# Varying a nanobody against a DUF3253 domain-containing protein

The target was a DUF3253 domain-containing protein, and the sequence used here may represent just one of its domains. Its binding site lay mostly on helices, with a strand and neighbouring loops completing the surface. All structures and binding effects described below were predicted by computer, and none was measured in a laboratory.

Target sequence: MSAPATSNMLSNRLITLLRSRHAKNSSSTICPSEVPRGLEKDGEIAPGTWREHMDDVREVVFRLRDEGVLEVLQRGQVVRVPLEDVTGPIRVRLLDSNGREAANDKEV

Starting nanobody (VHH) sequence: QLQLVESGGGLVQAGGSMRLSCAASYTIRGYEMGWHRQAPGKQRELVAKIVGRFTDYDDSVKGRFTISRDNTKNTVYLQMNSLKVEDTAVYYCAAQQLTRIGEVYWGQGTQVTVSS

Residues are numbered sequentially along each chain, without an antibody numbering scheme.

The starting binder used two of its antigen-binding loops. CDR2 lay against target residues including N8, S11, I15, R63, L64 and E67, while CDR3 reached target R19, H22, L94, D96 and S97. Each trial altered the best design so far, called the reference, and was compared with it.

## Trial 1: L to I at position 98

Changing L to I at position 98, in CDR3, was predicted to be severely damaging. Binder L98 had rested against target L94 and hydrogen-bonded through its backbone to target R19. The variant could not be placed reliably on the target, so its contacts were unknown. Isoleucine is the same size as leucine but branches closer to the backbone, which may have suited this loop poorly. The starting design remained the reference.

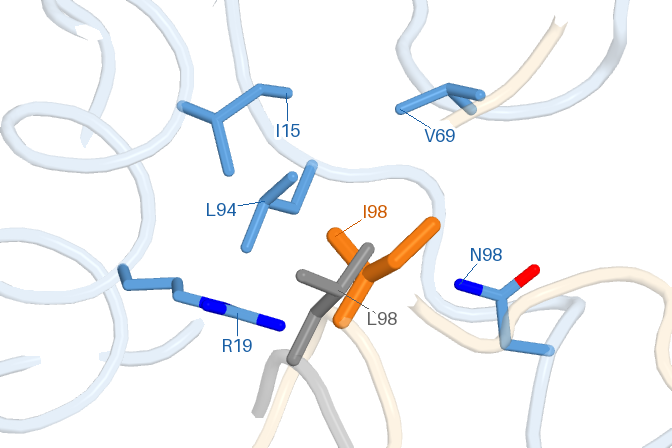
The change from L to I at position 98, with the old side chain in gray, the new one in orange, and target I15, R19, V69 and L94 in blue. Dashes in these pictures mark polar contacts in a single prediction; the discussion ignores those that don't recur across predictions.

## Trial 2: T to S at position 99

Predicted affinity fell with T to S at position 99. This CDR3 threonine had touched target H22, L94 and D96, and the serine variant gave no dependable model of the complex. Serine keeps the hydroxyl but lacks the methyl group, so lost packing was a plausible cause. T99 was retained.

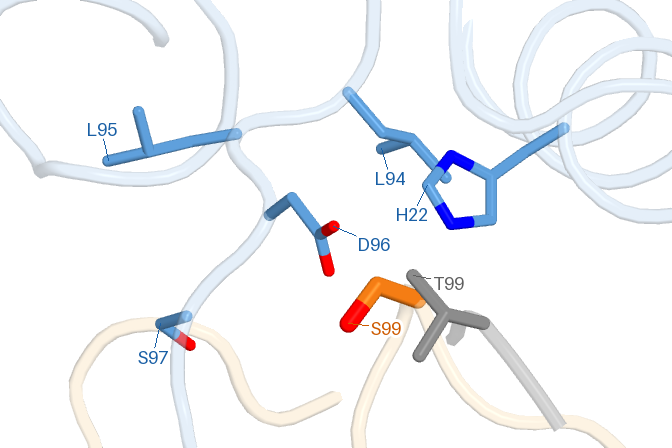
The change from T to S at position 99, near target H22, L94, L95 and D96.

## Trial 3: F to S at position 54

The change from F to S at position 54, in CDR2, was predicted to be tolerated. The aromatic ring had lain across target S7, S11, V60, R63 and L64, whereas serine made a hydrogen bond to S11. Elsewhere, binder L98 gained packing against target R19, while binder D56 and Q97 lost theirs against target N12 and S97, respectively.

The new contacts may have offset the losses, and a side chain that touches many residues need not be essential. With no clear gain, the reference kept F54.

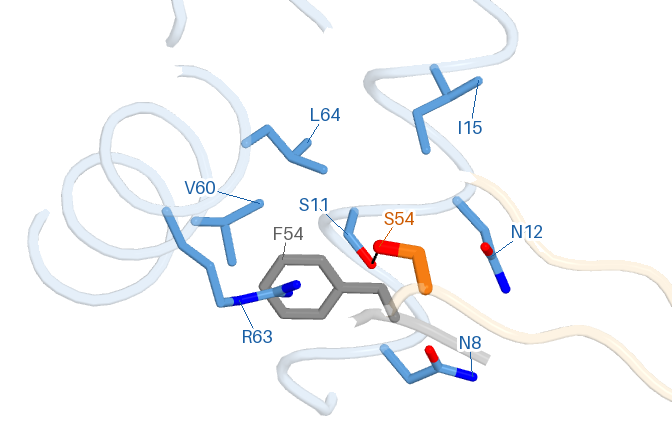
The change from F to S at position 54, among target N8, S11, V60, R63 and L64.

## Trial 4: V to I at position 51

The variant with V to I at position 51 scored below the reference. In CDR2, V51 had sat against the hydrophobic target residues I15 and V69. No trustworthy bound arrangement emerged for isoleucine, although one possible explanation was that the patch had little room for an extra carbon. The change was dropped.

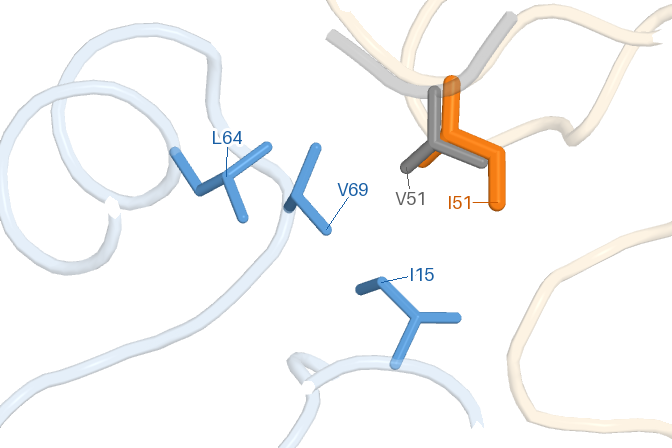
The change from V to I at position 51, beside target I15, L64 and V69.

## Trial 5: V to F at position 51 and F to Y at position 54

Together, V to F at position 51 and F to Y at position 54 were predicted to destabilize the complex greatly. The first put a bulky ring where valine had met target I15 and V69, and the second added a hydroxyl to the ring lying across the target helices. The variant's position on the target was uncertain. Crowding at position 51 would agree with trial 4, but neither change was tested alone. Both were discarded.

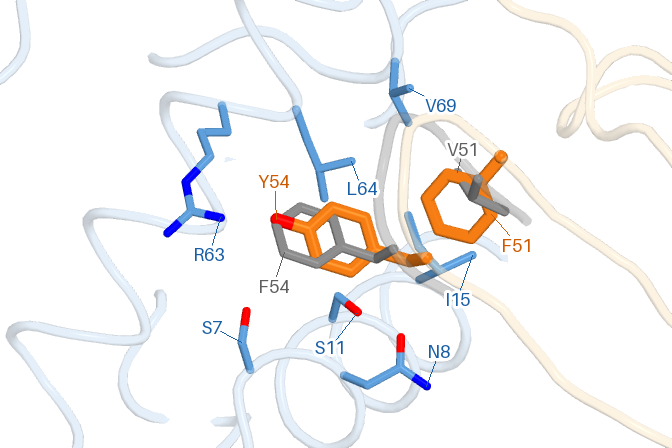
The changes from V to F at position 51 and F to Y at position 54, with target S7, S11, I15, R63, L64 and V69.

## Trial 6: Q to D at position 96

Changing Q to D at position 96, in CDR3, was predicted to boost binding. The glutamine had only grazed target R19, while the aspartate formed a salt bridge with it. Binder L98 also gained packing against R19, although binder Q97 lost its hydrogen bond and packing with target S97.

Pairing a negative carboxylate with the positive arginine probably outweighed those losses. This variant became the reference.

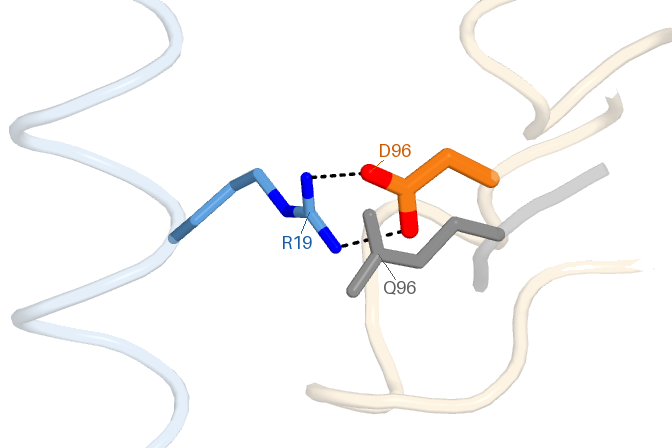
The change from Q to D at position 96, next to target R19.

## Trial 7: R to T at position 29

With R to T at position 29, in CDR1, predicted affinity rose. The arginine had made only glancing contact with target E67, despite their opposite charges. Threonine instead settled against target G68. Glycine leaves the backbone exposed, and a compact side chain may have fitted that surface better than a long, flexible one. Binder T29 was carried forward alongside D96.

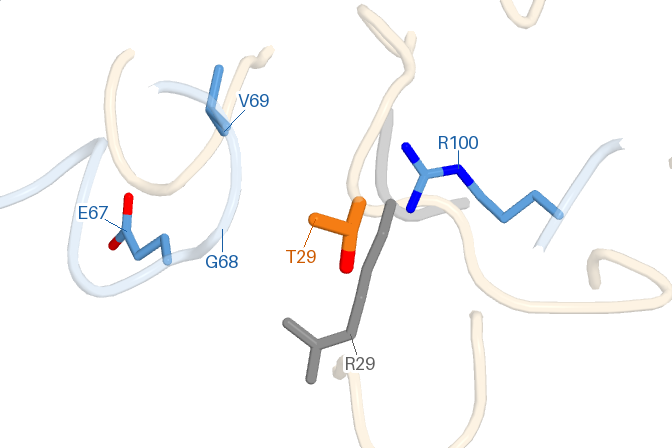
The change from R to T at position 29, near target E67, G68 and V69.

## Trial 8: Q to R at position 97

Predicted binding was essentially unchanged by Q to R at position 97. In the current reference, this CDR3 glutamine hydrogen-bonded to target S97 and E101, and through its backbone to target R19. Arginine kept only the backbone bond, while a new hydrogen bond appeared between binder T27 and target R100. The glutamine's side-chain bonds may have been worth little, or the new bond may have compensated. The reference kept Q97.

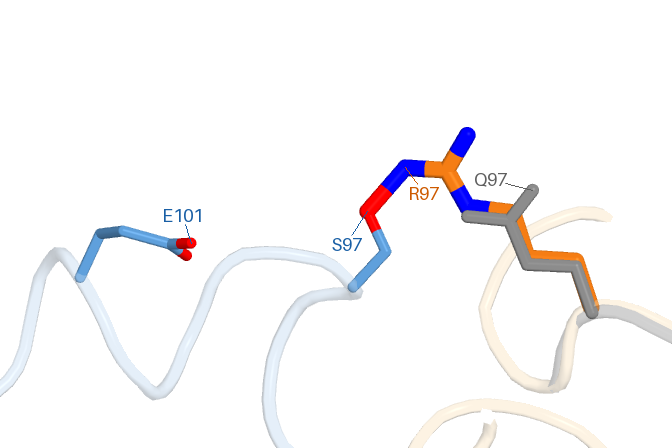
The change from Q to R at position 97, with target S97 and E101.

## Trial 9: R to K at position 53

The change from R to K at position 53, in CDR2, was predicted to diminish binding. Arginine had pressed against target R63 and E67, making both a salt bridge and a backbone hydrogen bond to E67, though its positive charge sat close to that of R63.

Lysine preserved the backbone bond but lost the packing and the salt bridge. It seemed to pay the cost of repulsion from R63 without arginine's compensating contacts, and it was not adopted.

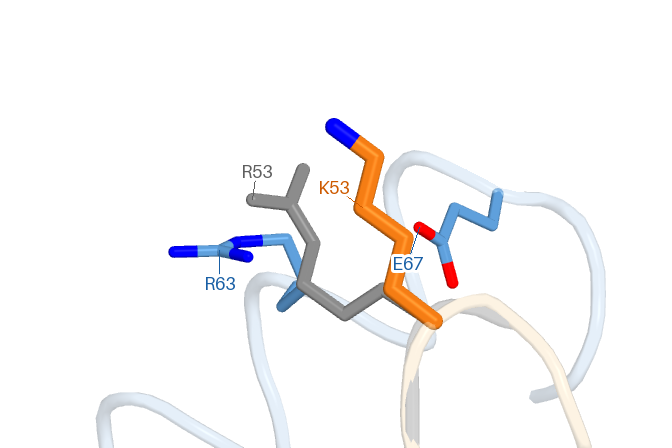
The change from R to K at position 53, beside target R63 and E67.

## Trial 10: T to Q at position 99

A variant carrying T to Q at position 99 scored below the reference. Threonine had contacted target H22 and L94. Glutamine stayed against H22 and added a hydrogen bond to the backbone of target L95, but gave up the contact with L94.

Read alongside trial 2, this suggested that threonine's compact, branched shape mattered more than an additional polar bond. T99 stayed in place.

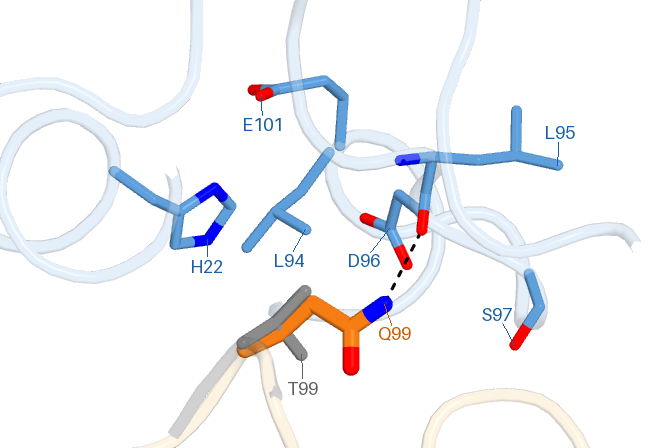
The change from T to Q at position 99, among target H22, L94, L95 and D96.

## Trial 11: G to R at position 30 and R to S at position 53

Combining G to R at position 30 with R to S at position 53 was predicted to be advantageous. In CDR1, G30 had made no lasting contact with the target. The new arginine hydrogen-bonded to the backbones of target G68 and D96 and leaned on target L95. In CDR2, serine gave up the salt bridge and packing of R53, but kept the backbone bond to target E67 and added a side-chain hydrogen bond to it. Binder Q97 also regained packing against target S97.

Arginine is well suited to donating hydrogen bonds to backbone carbonyls, and the neutral serine removed a positive charge from beside target R63. Either or both could have helped, since neither change was tested alone. The pair entered the reference.

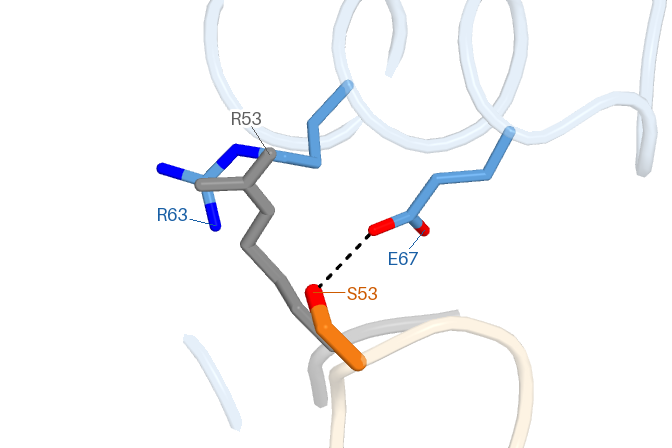
The change from R to S at position 53, with target R63 and E67.

## Trial 12: L to I at position 98

On the updated reference, L to I at position 98 was predicted to be damaging, though less so than in trial 1. Like leucine, isoleucine touched target R19 and L94 and made the backbone hydrogen bond to R19. The differences lay nearby: binder Q97 lost its hydrogen bond and packing with target S97, and binder I101 traded contact with target R19 for target A23.

Branching near the backbone may therefore have disturbed the surrounding loop. The reference retained L98.

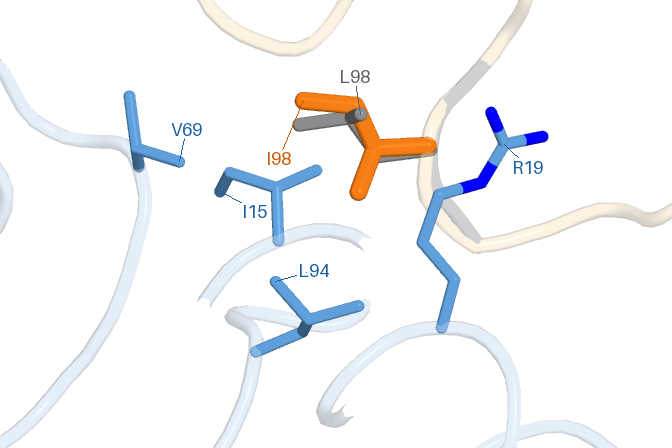
The change from L to I at position 98, near target I15, R19, V69 and L94.

## Trial 13: G to M at position 52

Predicted affinity fell sharply with G to M at position 52. This CDR2 glycine had lain just within reach of target L64, E67 and V69, and the methionine variant yielded no reliable binding geometry. There may have been no space for a long side chain, or the loop may have needed a backbone shape that glycine adopts more easily. G52 was kept.

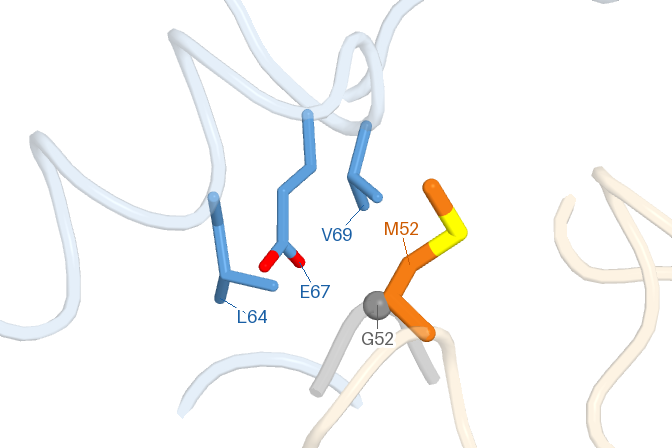
The change from G to M at position 52, beside target L64, E67 and V69.

## Trial 14: Y to F at position 105

Changing Y to F at position 105, in CDR3, was predicted to be neutral. Neither ring engaged the target consistently, which probably explained why removing the hydroxyl mattered little. Binder I101 lost its packing against target R19 without an evident penalty. The reference was left as it was.

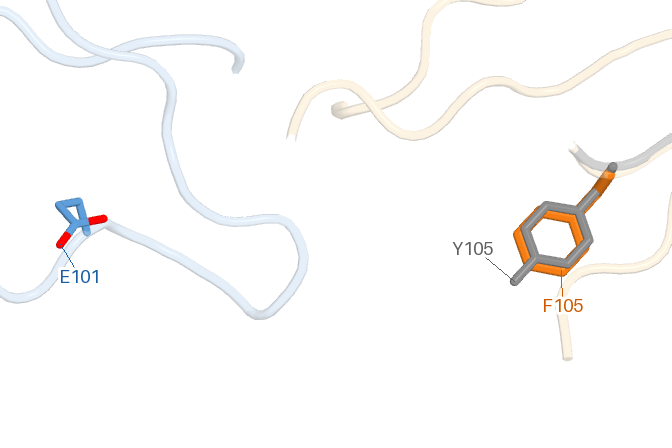
The change from Y to F at position 105, with target E101.

## Trial 15: Y to G at position 26

The variant with Y to G at position 26 scored about level with the reference. This CDR1 position had no persistent target contact before or after the change, so the ring appeared to contribute little to the interface. The change was not carried forward.

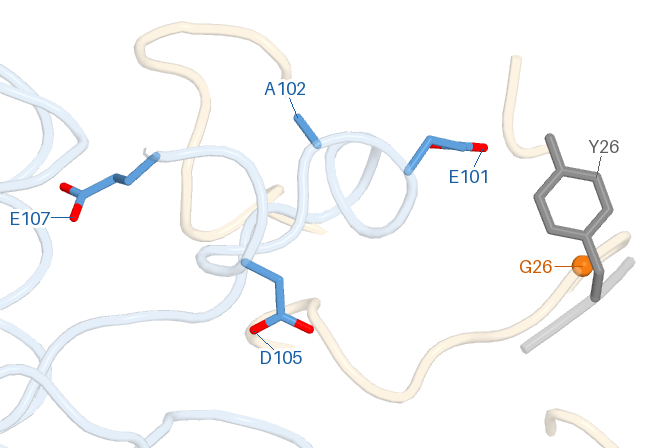
The change from Y to G at position 26, with target E101, A102, D105 and E107.

## Trial 16: Y to G at position 26 and I to G at position 101

Pairing Y to G at position 26 with I to G at position 101 was predicted to destabilize the complex. Position 26 again lacked stable contacts, while glycine at 101 removed CDR3 packing against target R19. The binder shifted on the target. Its E32 gained a salt bridge with target R19, and its R100 a backbone hydrogen bond to target H22. However, binder T29 lost its packing against target G68, and binder R30 lost its bonds to the backbones of target G68 and D96.

Because the change at 26 had been tolerated alone, the cost probably came from glycine at 101 or from the combination. Neither change was kept.

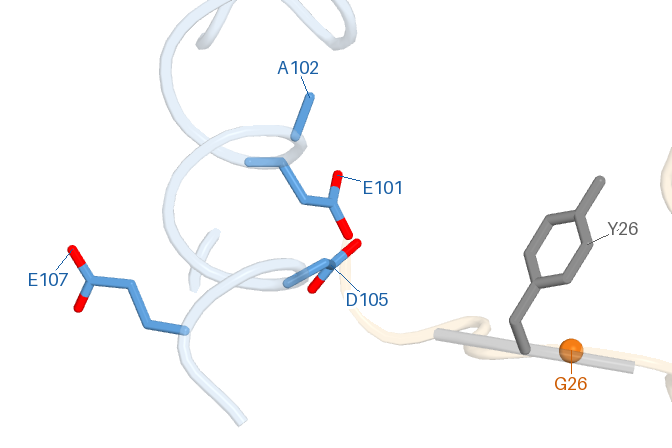
The change from Y to G at position 26, shown alongside target E101, A102, D105 and E107.

## The final design

The best design was the variant from trial 11, which scored far above the start and had a confidently predicted interface. It carried R to T at position 29, G to R at position 30, R to S at position 53 and Q to D at position 96.

Final sequence: QLQLVESGGGLVQAGGSMRLSCAASYTITRYEMGWHRQAPGKQRELVAKIVGSFTDYDDSVKGRFTISRDNTKNTVYLQMNSLKVEDTAVYYCAADQLTRIGEVYWGQGTQVTVSS

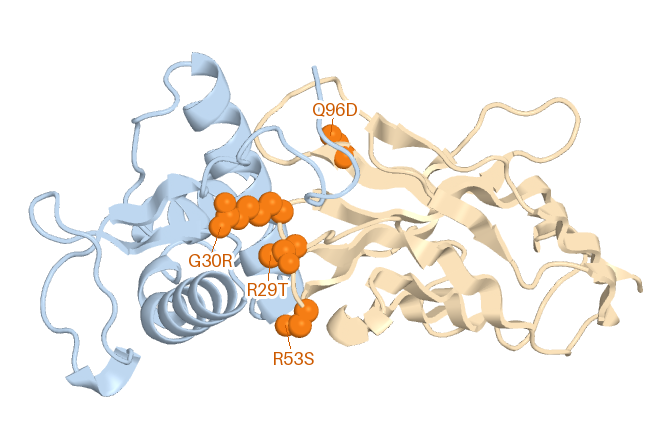
The whole final complex, with the target in pale blue, the binder in pale orange and the side chains that differ from the start as orange spheres.

## What this target wants from a binder

The predictions favored a CDR3 organized around target R19, with an acidic side chain at binder position 96, backbone hydrogen bonds from 97 and 98, and hydrophobic packing from L98 and I101. Leucine was preferred to isoleucine at 98. At 99, facing target H22 and L94, threonine was preferred to both serine and glutamine.

In CDR1 and CDR2, the models favored a compact threonine at 29 against target G68, valine at 51 against target I15 and V69, and glycine at 52. Arginine at 30, reaching the target backbone, and serine at 53, bonding to target E67, were favored as a pair. Binder positions 26, 54, 97 and 105 each tolerated the one substitution tested there alone.

The predictions argued against added bulk at binder positions 51 and 52, lysine at 53 beside target R63, and glycine at 101, at least when combined with glycine at 26.